# Fitting a minibinder to a bacterial YD repeat-containing protein

The surface to be covered is a largely helical stretch of a bacterial YD repeat-containing protein, where hydrophobic side chains lie among charged ones beside a short loop. A 73-residue, three-helix minibinder rests against it. Nothing here has been measured: all structures and effects on binding are computed predictions.

Target sequence: MHDDKTAQGWPLPHPDNRLEDDVLRLRQAVQDVDQALTAARQLIDTKASSQGVQDAMDIVARRIEQLETATQALSTGKVASVNGVAGVNVKLNPEHIALGPANGATSESFGYDAQGRISSITRSVNGFSATTAVSYDGAGRVSQQQTSYRGRVRTETYAYDAATGRVSGVNATEVQG

Starting binder: GIPALNAKAKSEFAESEDIYAELMRVLEENGGDEDHPDFAAVYRQATDKMYLIEDILEEIEALNPGIADYFND

Predicted structure:
């Protein structure tokens, strides 16, 4: 543990120290600053002297330094930025949590039904499994896909144009499971 | 906030250095007489400035409860 101190022996925190070890050292530093402030006021209230003013200024200068150091120590371990956005109050927009152009999927694997059709899709997304169950209508067309990911369930239901047989739309709902 | 108060404390301290220089100039002109009225006038300016700085530092301490709160749990 580092035991850095001011010229007058007041404890200073160190970034390589454990935080709990510096708790007691920081508490002592704040108490020492209070005592120094009281002494400075006593020097000012005594007989007027140039030495008294110099001594008070030295004490105040040290207290300014100590409070700057304590402020920096309390900011240690705070997040400086999120995805390159910094500030006192960082607002996250949807683009700040996107992991890539494909929504973070890194692999896919397929399961098949008895007719040889894809019936399940498993994706790895952000280190978690996303599983999709694929359902078909009586004409052999995809009628529904239901995807589960980290407790959310998205259900996509397909509509087809009766005249052309082409996909005409997809309705989706999503619920927290 | 605390960064603004730190900057203010430093600015006021720089002014106190100017006041101290004037105090020493007045002291030398009057033969080292710390009872001289001109010395007393500048001395009061210096002490008023020190009290102002002390008030700023007390405000910084009041806004910095994290030392106690951060480590209480």
């Amino acid at each position: 543990m580092h035991d850095d101190k001011t010229a007058q022996g007041w404890p200073l925190p160190h970034p390589d120290n454990r935080l709990e070890d510096d708790v007691l050292r920081l508490r002592q530093a704040v108490q020492d600053v209070d005592q120094a402030l009281t002494a400075a006021r006593q020097l000012i209230d005594t007989k007027a002297s140039s030495q008294g003013v110099q001594d008070a200024m030295d004490i105040v200068a040290r207290r300014i330094e100590q409070l700057e150091t304590a402020t920096q120590a309390l900011s240690t371990g705070k997040v400086a930025s999120v995805n390159g956005v910094a500030g006192v109050n960082v607002k996250l927009n949807p683009e700040h949590i996107a992991l890539g152009p494909a929504n973070g999927a890194t692999s896919e694997s397929f399961g098949y039904d008895a007719q040889g059709r894809i019936s399940s899709i498993t994706r790895s997304v952000n280190g978690f499994s996303a599983t999709t169950a694929v359902s078909y209508d009586g004409a052999g067309r995809v009628s529904q896909q239901q995807t589960s990911y980290r407790g959310r369930v998205r259900t996509e239901t397909y509509a087809y144009d009766a005249a052309t047989g082409r996909v005409s739309g997809v309705n989706a709902t999503e619920v927290q499971g | 906030g605390i960064p603004a108060l730190n900057a203010k404390a430093k600015s006021e301290f720089a002014e106190s250095e100017d006041i101290y220089a004037e105090l020493m100039r007045v002291l030398e002109e009057n033969g080292g007489d710390e009872d001289h009225p001109d010395f007393a006038a500048v001395y009061r300016q210096a002490t008023d400035k020190m009290y102002l700085i002390e008030d700023i530092l007390e405000e910084i301490e009041a806004l910095n409860p994290g030392i106690a709160d951060y480590f209480n749990d």

Each variant makes substitutions in the incumbent, the best binder so far, and is compared with it.

## A40->L/M50->I/F71->L

In helix 2, A40 has no stable contact and M50 rests on target I44 and M57; in helix 3, F71 meets target L26. Is this combination favourable for binding?

Yes, the prediction is favourable, and it becomes the incumbent. I50 sits against target A56 and M57, L40 grazes target A48, and L71 has no steady partner. Branched isoleucine may fit better, but its contribution is not isolated.

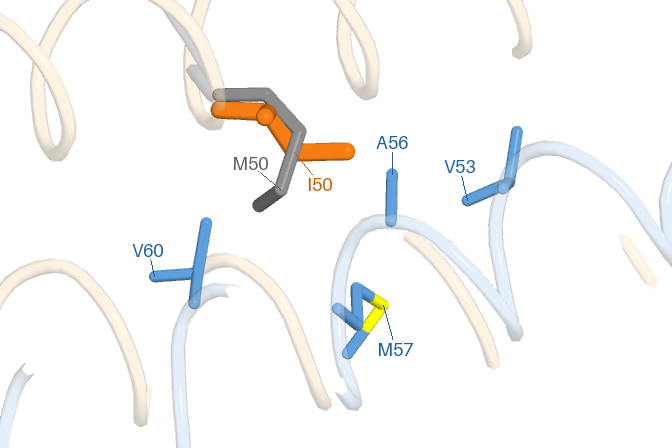
M50->I, old side chain gray and new orange, with target V53, A56, M57 and V60 in blue. Only one of the repeated predictions is pictured each time, with dashes for its possible hydrogen bonds; the description keeps to bonds found in a majority of the models.

## E34->G

Loop residue E34 touches target S49 and hydrogen-bonds to target S50, including its backbone. Is glycine predicted to strengthen or weaken binding?

It is predicted to weaken it, so E34 stays. G34 only brushes target A48. Losing the hydrogen bonds probably loosens this anchor, and glycine may also make the loop floppier.

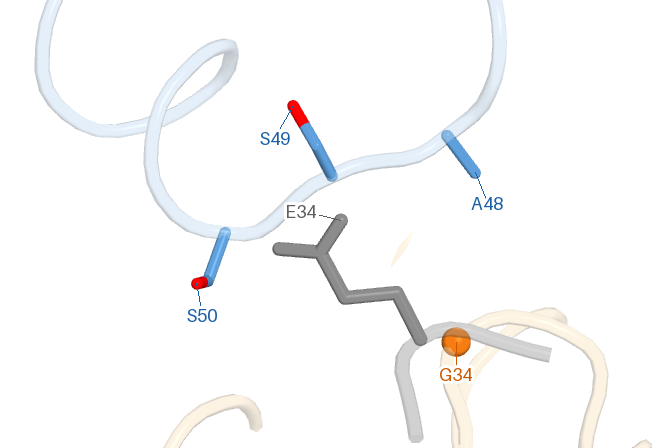
E34->G beside target A48, S49 and S50.

## K10->N/M24->Y/G66->Y

In helix 1, K10 forms a salt bridge with target E68 and M24 grazes target S50; helix 3's G66 grazes target L74. Does predicted binding go up, go down or stay flat?

Down, and the incumbent stands. N10 hydrogen-bonds to target E68, Y24 has no lasting contact, and Y66 leans on target L74. The lost charge pair may outweigh the added packing.

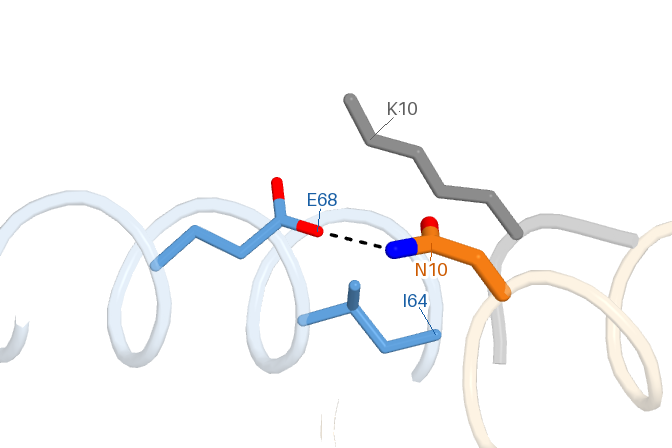
K10->N with target I64 and E68.

## T47->A/E54->I

In the incumbent's helix 2, T47 has no steady partner and E54 just reaches target V60. Does this variant at least match the incumbent?

Yes, it surpasses it in predicted binding and replaces it. I54 nestles among target L37, A40, R41 and V60, while A47 brushes target I44. Binder D55 gains a salt bridge with target R41. This largely nonpolar patch plausibly prefers isoleucine, leaving a neighbour to pair with the charge.

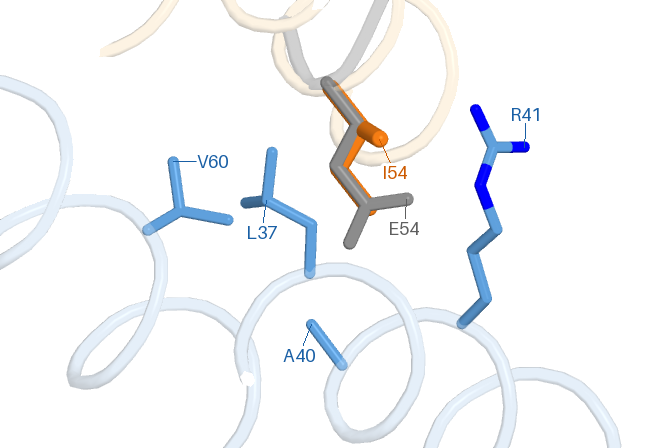
E54->I among target L37, A40, R41 and V60.

## F13->Y/Y51->K/E61->I

Helix 1's F13 covers target M57, A61 and I64. In helix 2, Y51 touches target R41 and I44 and hydrogen-bonds to target D45, while E61 meets target V30, V33 and L67, near the target's like-charged D34. Would you regret ordering this variant?

No, modelled binding improves, and all three carry forward. Y13 adds target V60, K51 keeps target I44 and salt-bridges target D45, and I61 rests on target L67. Extra packing, charge pairing and relief of repulsion could each contribute.

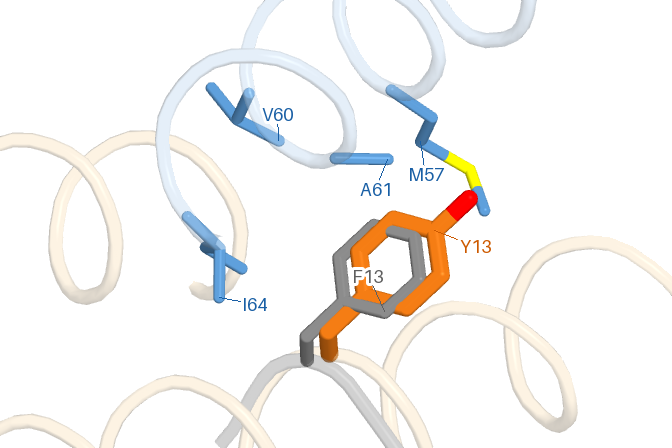
F13->Y against target M57, V60, A61 and I64.

## D73->Q

The binder's terminal residue, D73, has no stable target contact. Is glutamine a favourable change?

Yes, it is predicted to be, and it joins the incumbent. Q73 lies against target W10 and Q66, and its backbone hydrogen-bonds to target R62. This lone substitution earns the credit, perhaps because a neutral amide settles beside tryptophan more readily than a carboxylate does.

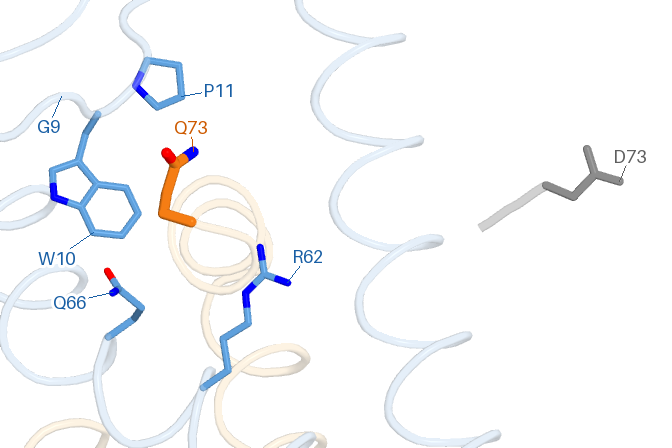
D73->Q with target G9, W10, P11, R62 and Q66.

## Y70->H/N72->R

In helix 3, Y70 contacts target W10, A70, A73 and L74, while N72 hydrogen-bonds to target A29, R62 and R63. Should we expect stronger or weaker binding?

Weaker, by prediction, so neither is kept. H70 merely skims target V23, and R72 has no steady partner. The smaller ring and longer, charged side chain seem unable to reproduce the packing and hydrogen bonds.

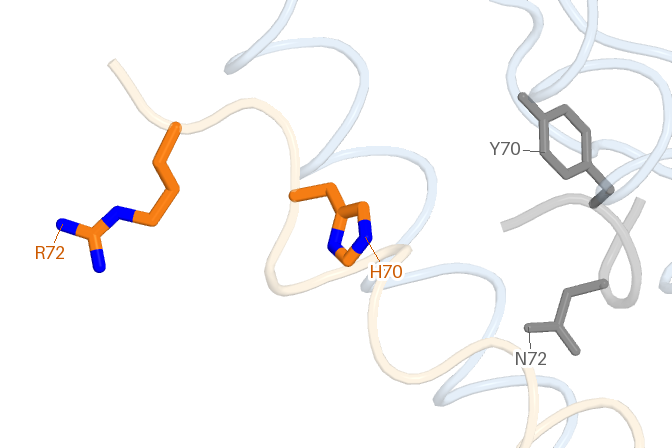
Y70->H/N72->R, with no target residue near enough to draw.

## N6->Q/L57->N

Helix 1's N6 touches target L67 and hydrogen-bonds to target T71; helix 2's L57 sits among target L37, V60, R63 and L67. Is computed binding up, down or flat?

Down, and the variant is dropped. Q6 moves to target E68, and N57 retains only target L37 and L67. A polar amide in a hydrophobic patch is a likely cost, as is the lost hydrogen bond.

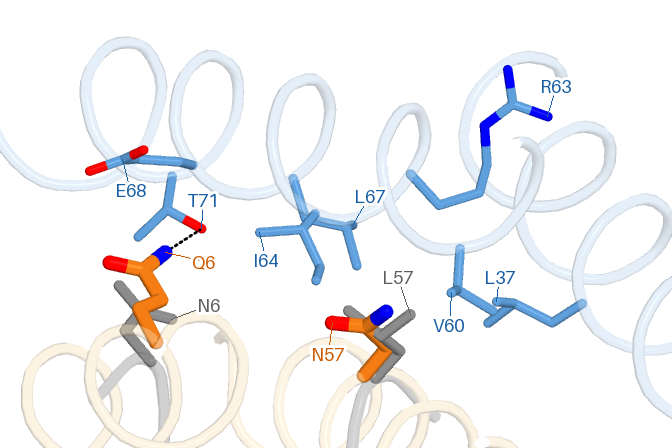
N6->Q/L57->N with target L37, V60, L67, E68 and T71.

## I50->V/I61->L

Along helix 2, I50 spans target I44, V53, A56 and M57, and I61 now touches target V33. Does this pair clear the incumbent's bar?

No, predicted binding falls short. V50 keeps only target I44, and L61 meets target L67 instead. Valine is one carbon smaller and may underfill the site, though either substitution could be responsible.

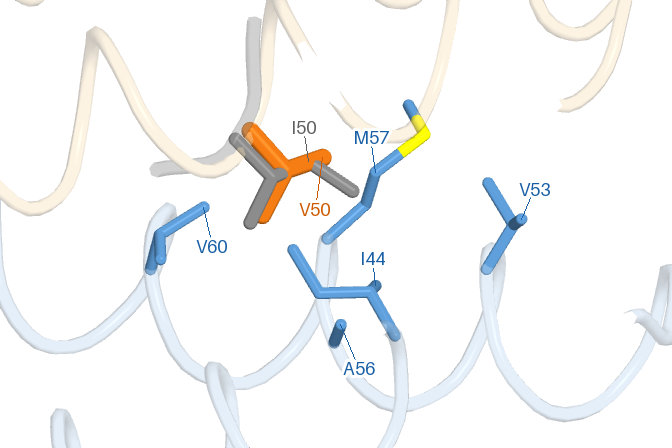
I50->V with target I44, V53, A56, M57 and V60.

## Y20->F/M24->F/L27->R

In helix 1, Y20 lies over target V53, Q54 and M57; M24 now rests on target S50, which L27 grazes. Would this be an order to regret?

Probably, since computed binding worsens. F20 keeps its partners and adds target S50, binder R27 hydrogen-bonds to that serine, and F24 loses steady contact. These local contacts do not clearly explain the decline.

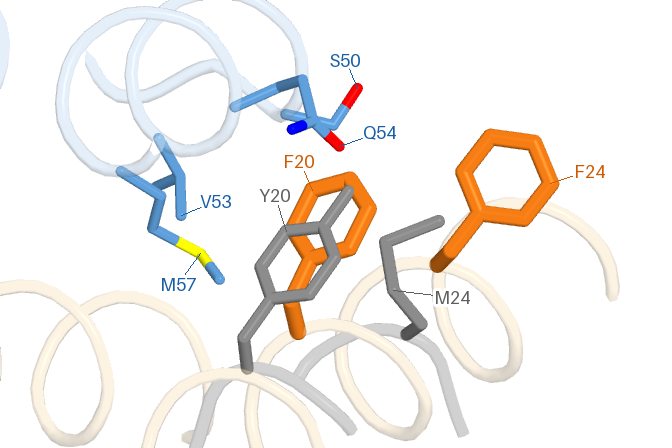
Y20->F/M24->F near target S50, V53, Q54 and M57.

## E34->H/Y70->L

The loop's E34 holds target S49 and S50, and helix 3's Y70 covers target W10, A70, A73 and L74. Could replacing both be favourable?

No, the prediction is unfavourable. H34 touches target S49 without the hydrogen bonds, and L70 relocates to target L26, R27 and V30. Both losses echo earlier variants, suggesting that glutamate and tyrosine suit these sites.

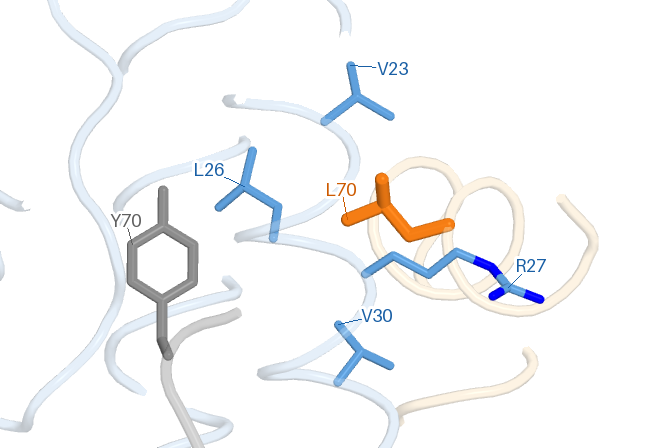
Y70->L with target V23, L26, R27 and V30.

## N6->D/Q73->E

At opposite ends of the binder, N6 engages target L67 and T71, and Q73 engages target W10, R62 and Q66. Do two acids strengthen or weaken binding?

They are predicted to weaken it, so the amides stay. D6 sits beside target E68, where repulsion is likely. E73 leaves its site for a salt bridge with target R27, which apparently does not repay the losses.

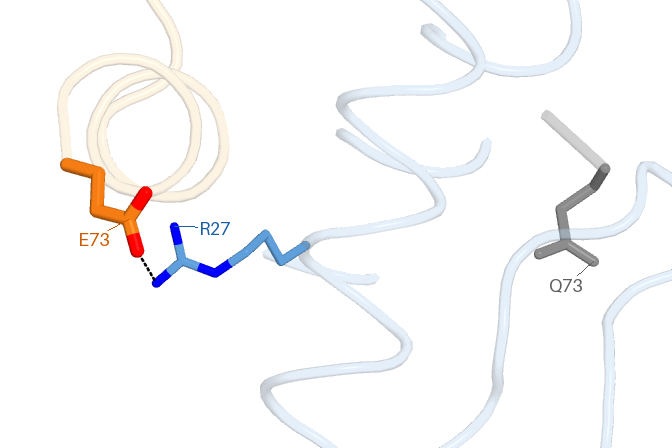
Q73->E beside target R27.

## N6->F

Here helix 1's N6, which touches target L67 and hydrogen-bonds to target T71, changes alone. Up, down or flat for modelled binding?

Down, and N6 remains. F6 spreads over target L67, E68 and T71, but its ring cannot make that hydrogen bond. As with glutamine and aspartate, the result suggests that asparagine's particular polar fit matters.

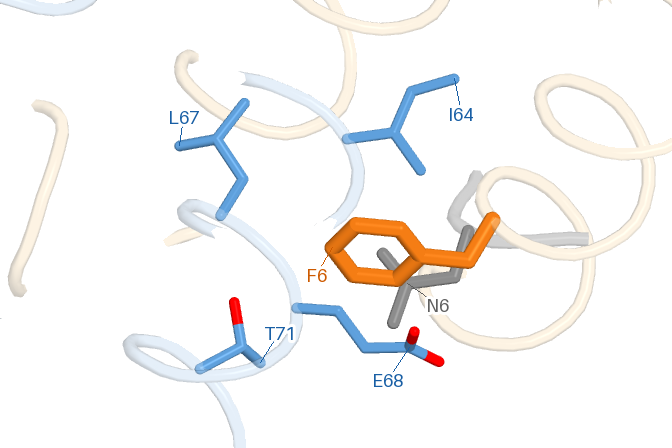
N6->F with target I64, L67, E68 and T71.

## M24->E/Y43->L

Helix 1's M24 touches target S50. Helix 2's Y43 lies against target I44, A48 and V53 and hydrogen-bonds to that isoleucine's backbone. Is this variant at least as good as the incumbent?

No, its predicted binding falls far short. E24 has no stable contact, L43 meets only target A48 and S49, and the binder shifts on the target. Losing tyrosine's reach and hydroxyl may remove an anchor, although M24->E could share the blame.

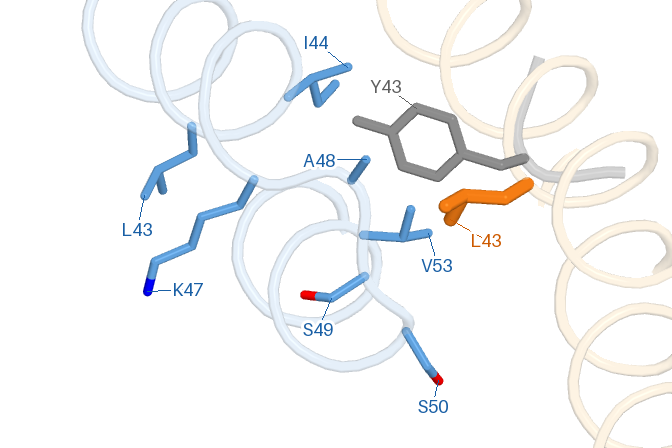
Y43->L with target I44, A48, S49 and V53.

## Y13->F/A68->L/D69->E

Helix 1's Y13 covers target M57, V60, A61 and I64. In helix 3, A68 fits against target A29 and V30, and D69 salt-bridges target R25. Might you regret ordering these?

Probably, as binding is expected to worsen. F13 loses target V60, and neither L68 nor E69 holds a contact. The longer side chains may not fit where helix 3 approaches the target.

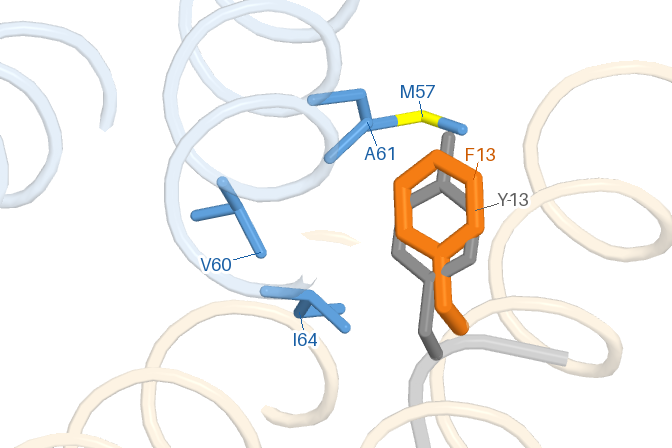
Y13->F against target M57, V60, A61 and I64.

## D35->F/I54->V/D69->R

The loop's D35 and helix 3's D69 pair with target K47 and R25 respectively, while helix 2's I54 contacts target L37, A40 and R41. Is this set favourable?

No, it is predicted to be unfavourable. F35 and R69 have no steady partners, and V54 loses target A40. Broken salt bridges and thinner packing are both plausible causes.

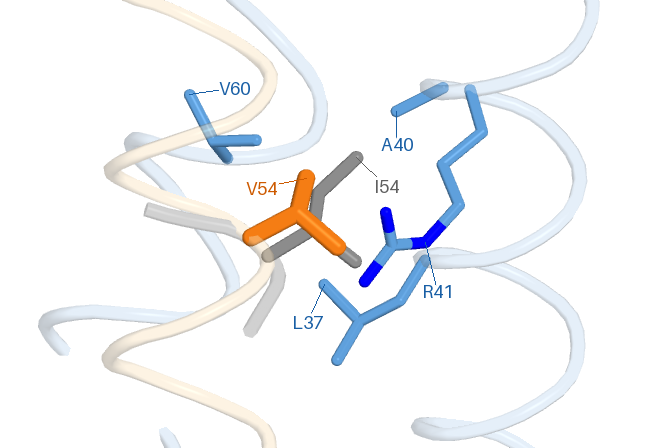
I54->V with target L37, A40, R41 and V60.

## What this target wants from a binder

The best design carries F13->Y/A40->L/T47->A/M50->I/Y51->K/E54->I/E61->I/F71->L/D73->Q. It is predicted to bind far better than the start, with a confidently modelled interface.

Its sequence: GIPALNAKAKSEYAESEDIYAELMRVLEENGGDEDHPDFLAVYRQAADKIKLIIDILEEIIALNPGIADYLNQ

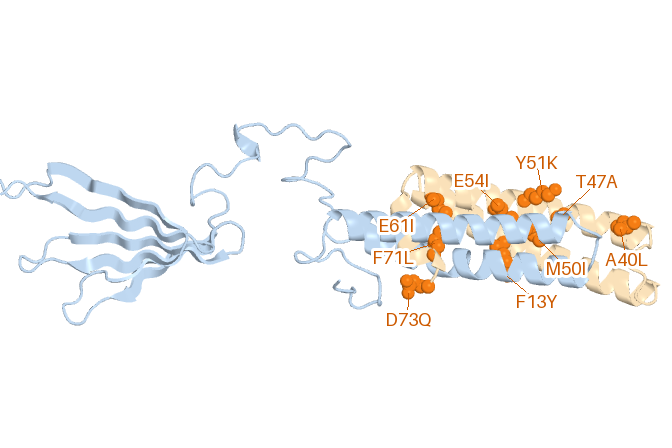
The final complex, with the target pale blue, the binder pale orange and side chains that differ from the start as orange spheres.

The predictions favour a hydrophobic centre, with binder I50, I54 and L57 along the target helices and aromatic Y13 and Y20 alongside. Near the target loop, they favour hydrogen bonding by binder E34 and Y43, and near target T71, by binder N6. Complementary charges line the edges: binder K10, D35, K51, D55 and D69 pair with target E68, K47, D45, R41 and R25, respectively. At the binder's tail, small A68, aromatic Y70 and the neutral amides N72 and Q73 are preferred.

The same predictions argue against shrinking the central side chains or making them polar, removing hydrogen-bond anchors, placing acids at binder positions 6 and 73, and trading a polar contact for bulk. Only positions 6, 34 and 73 are tested alone, so the other preferences are more tentative.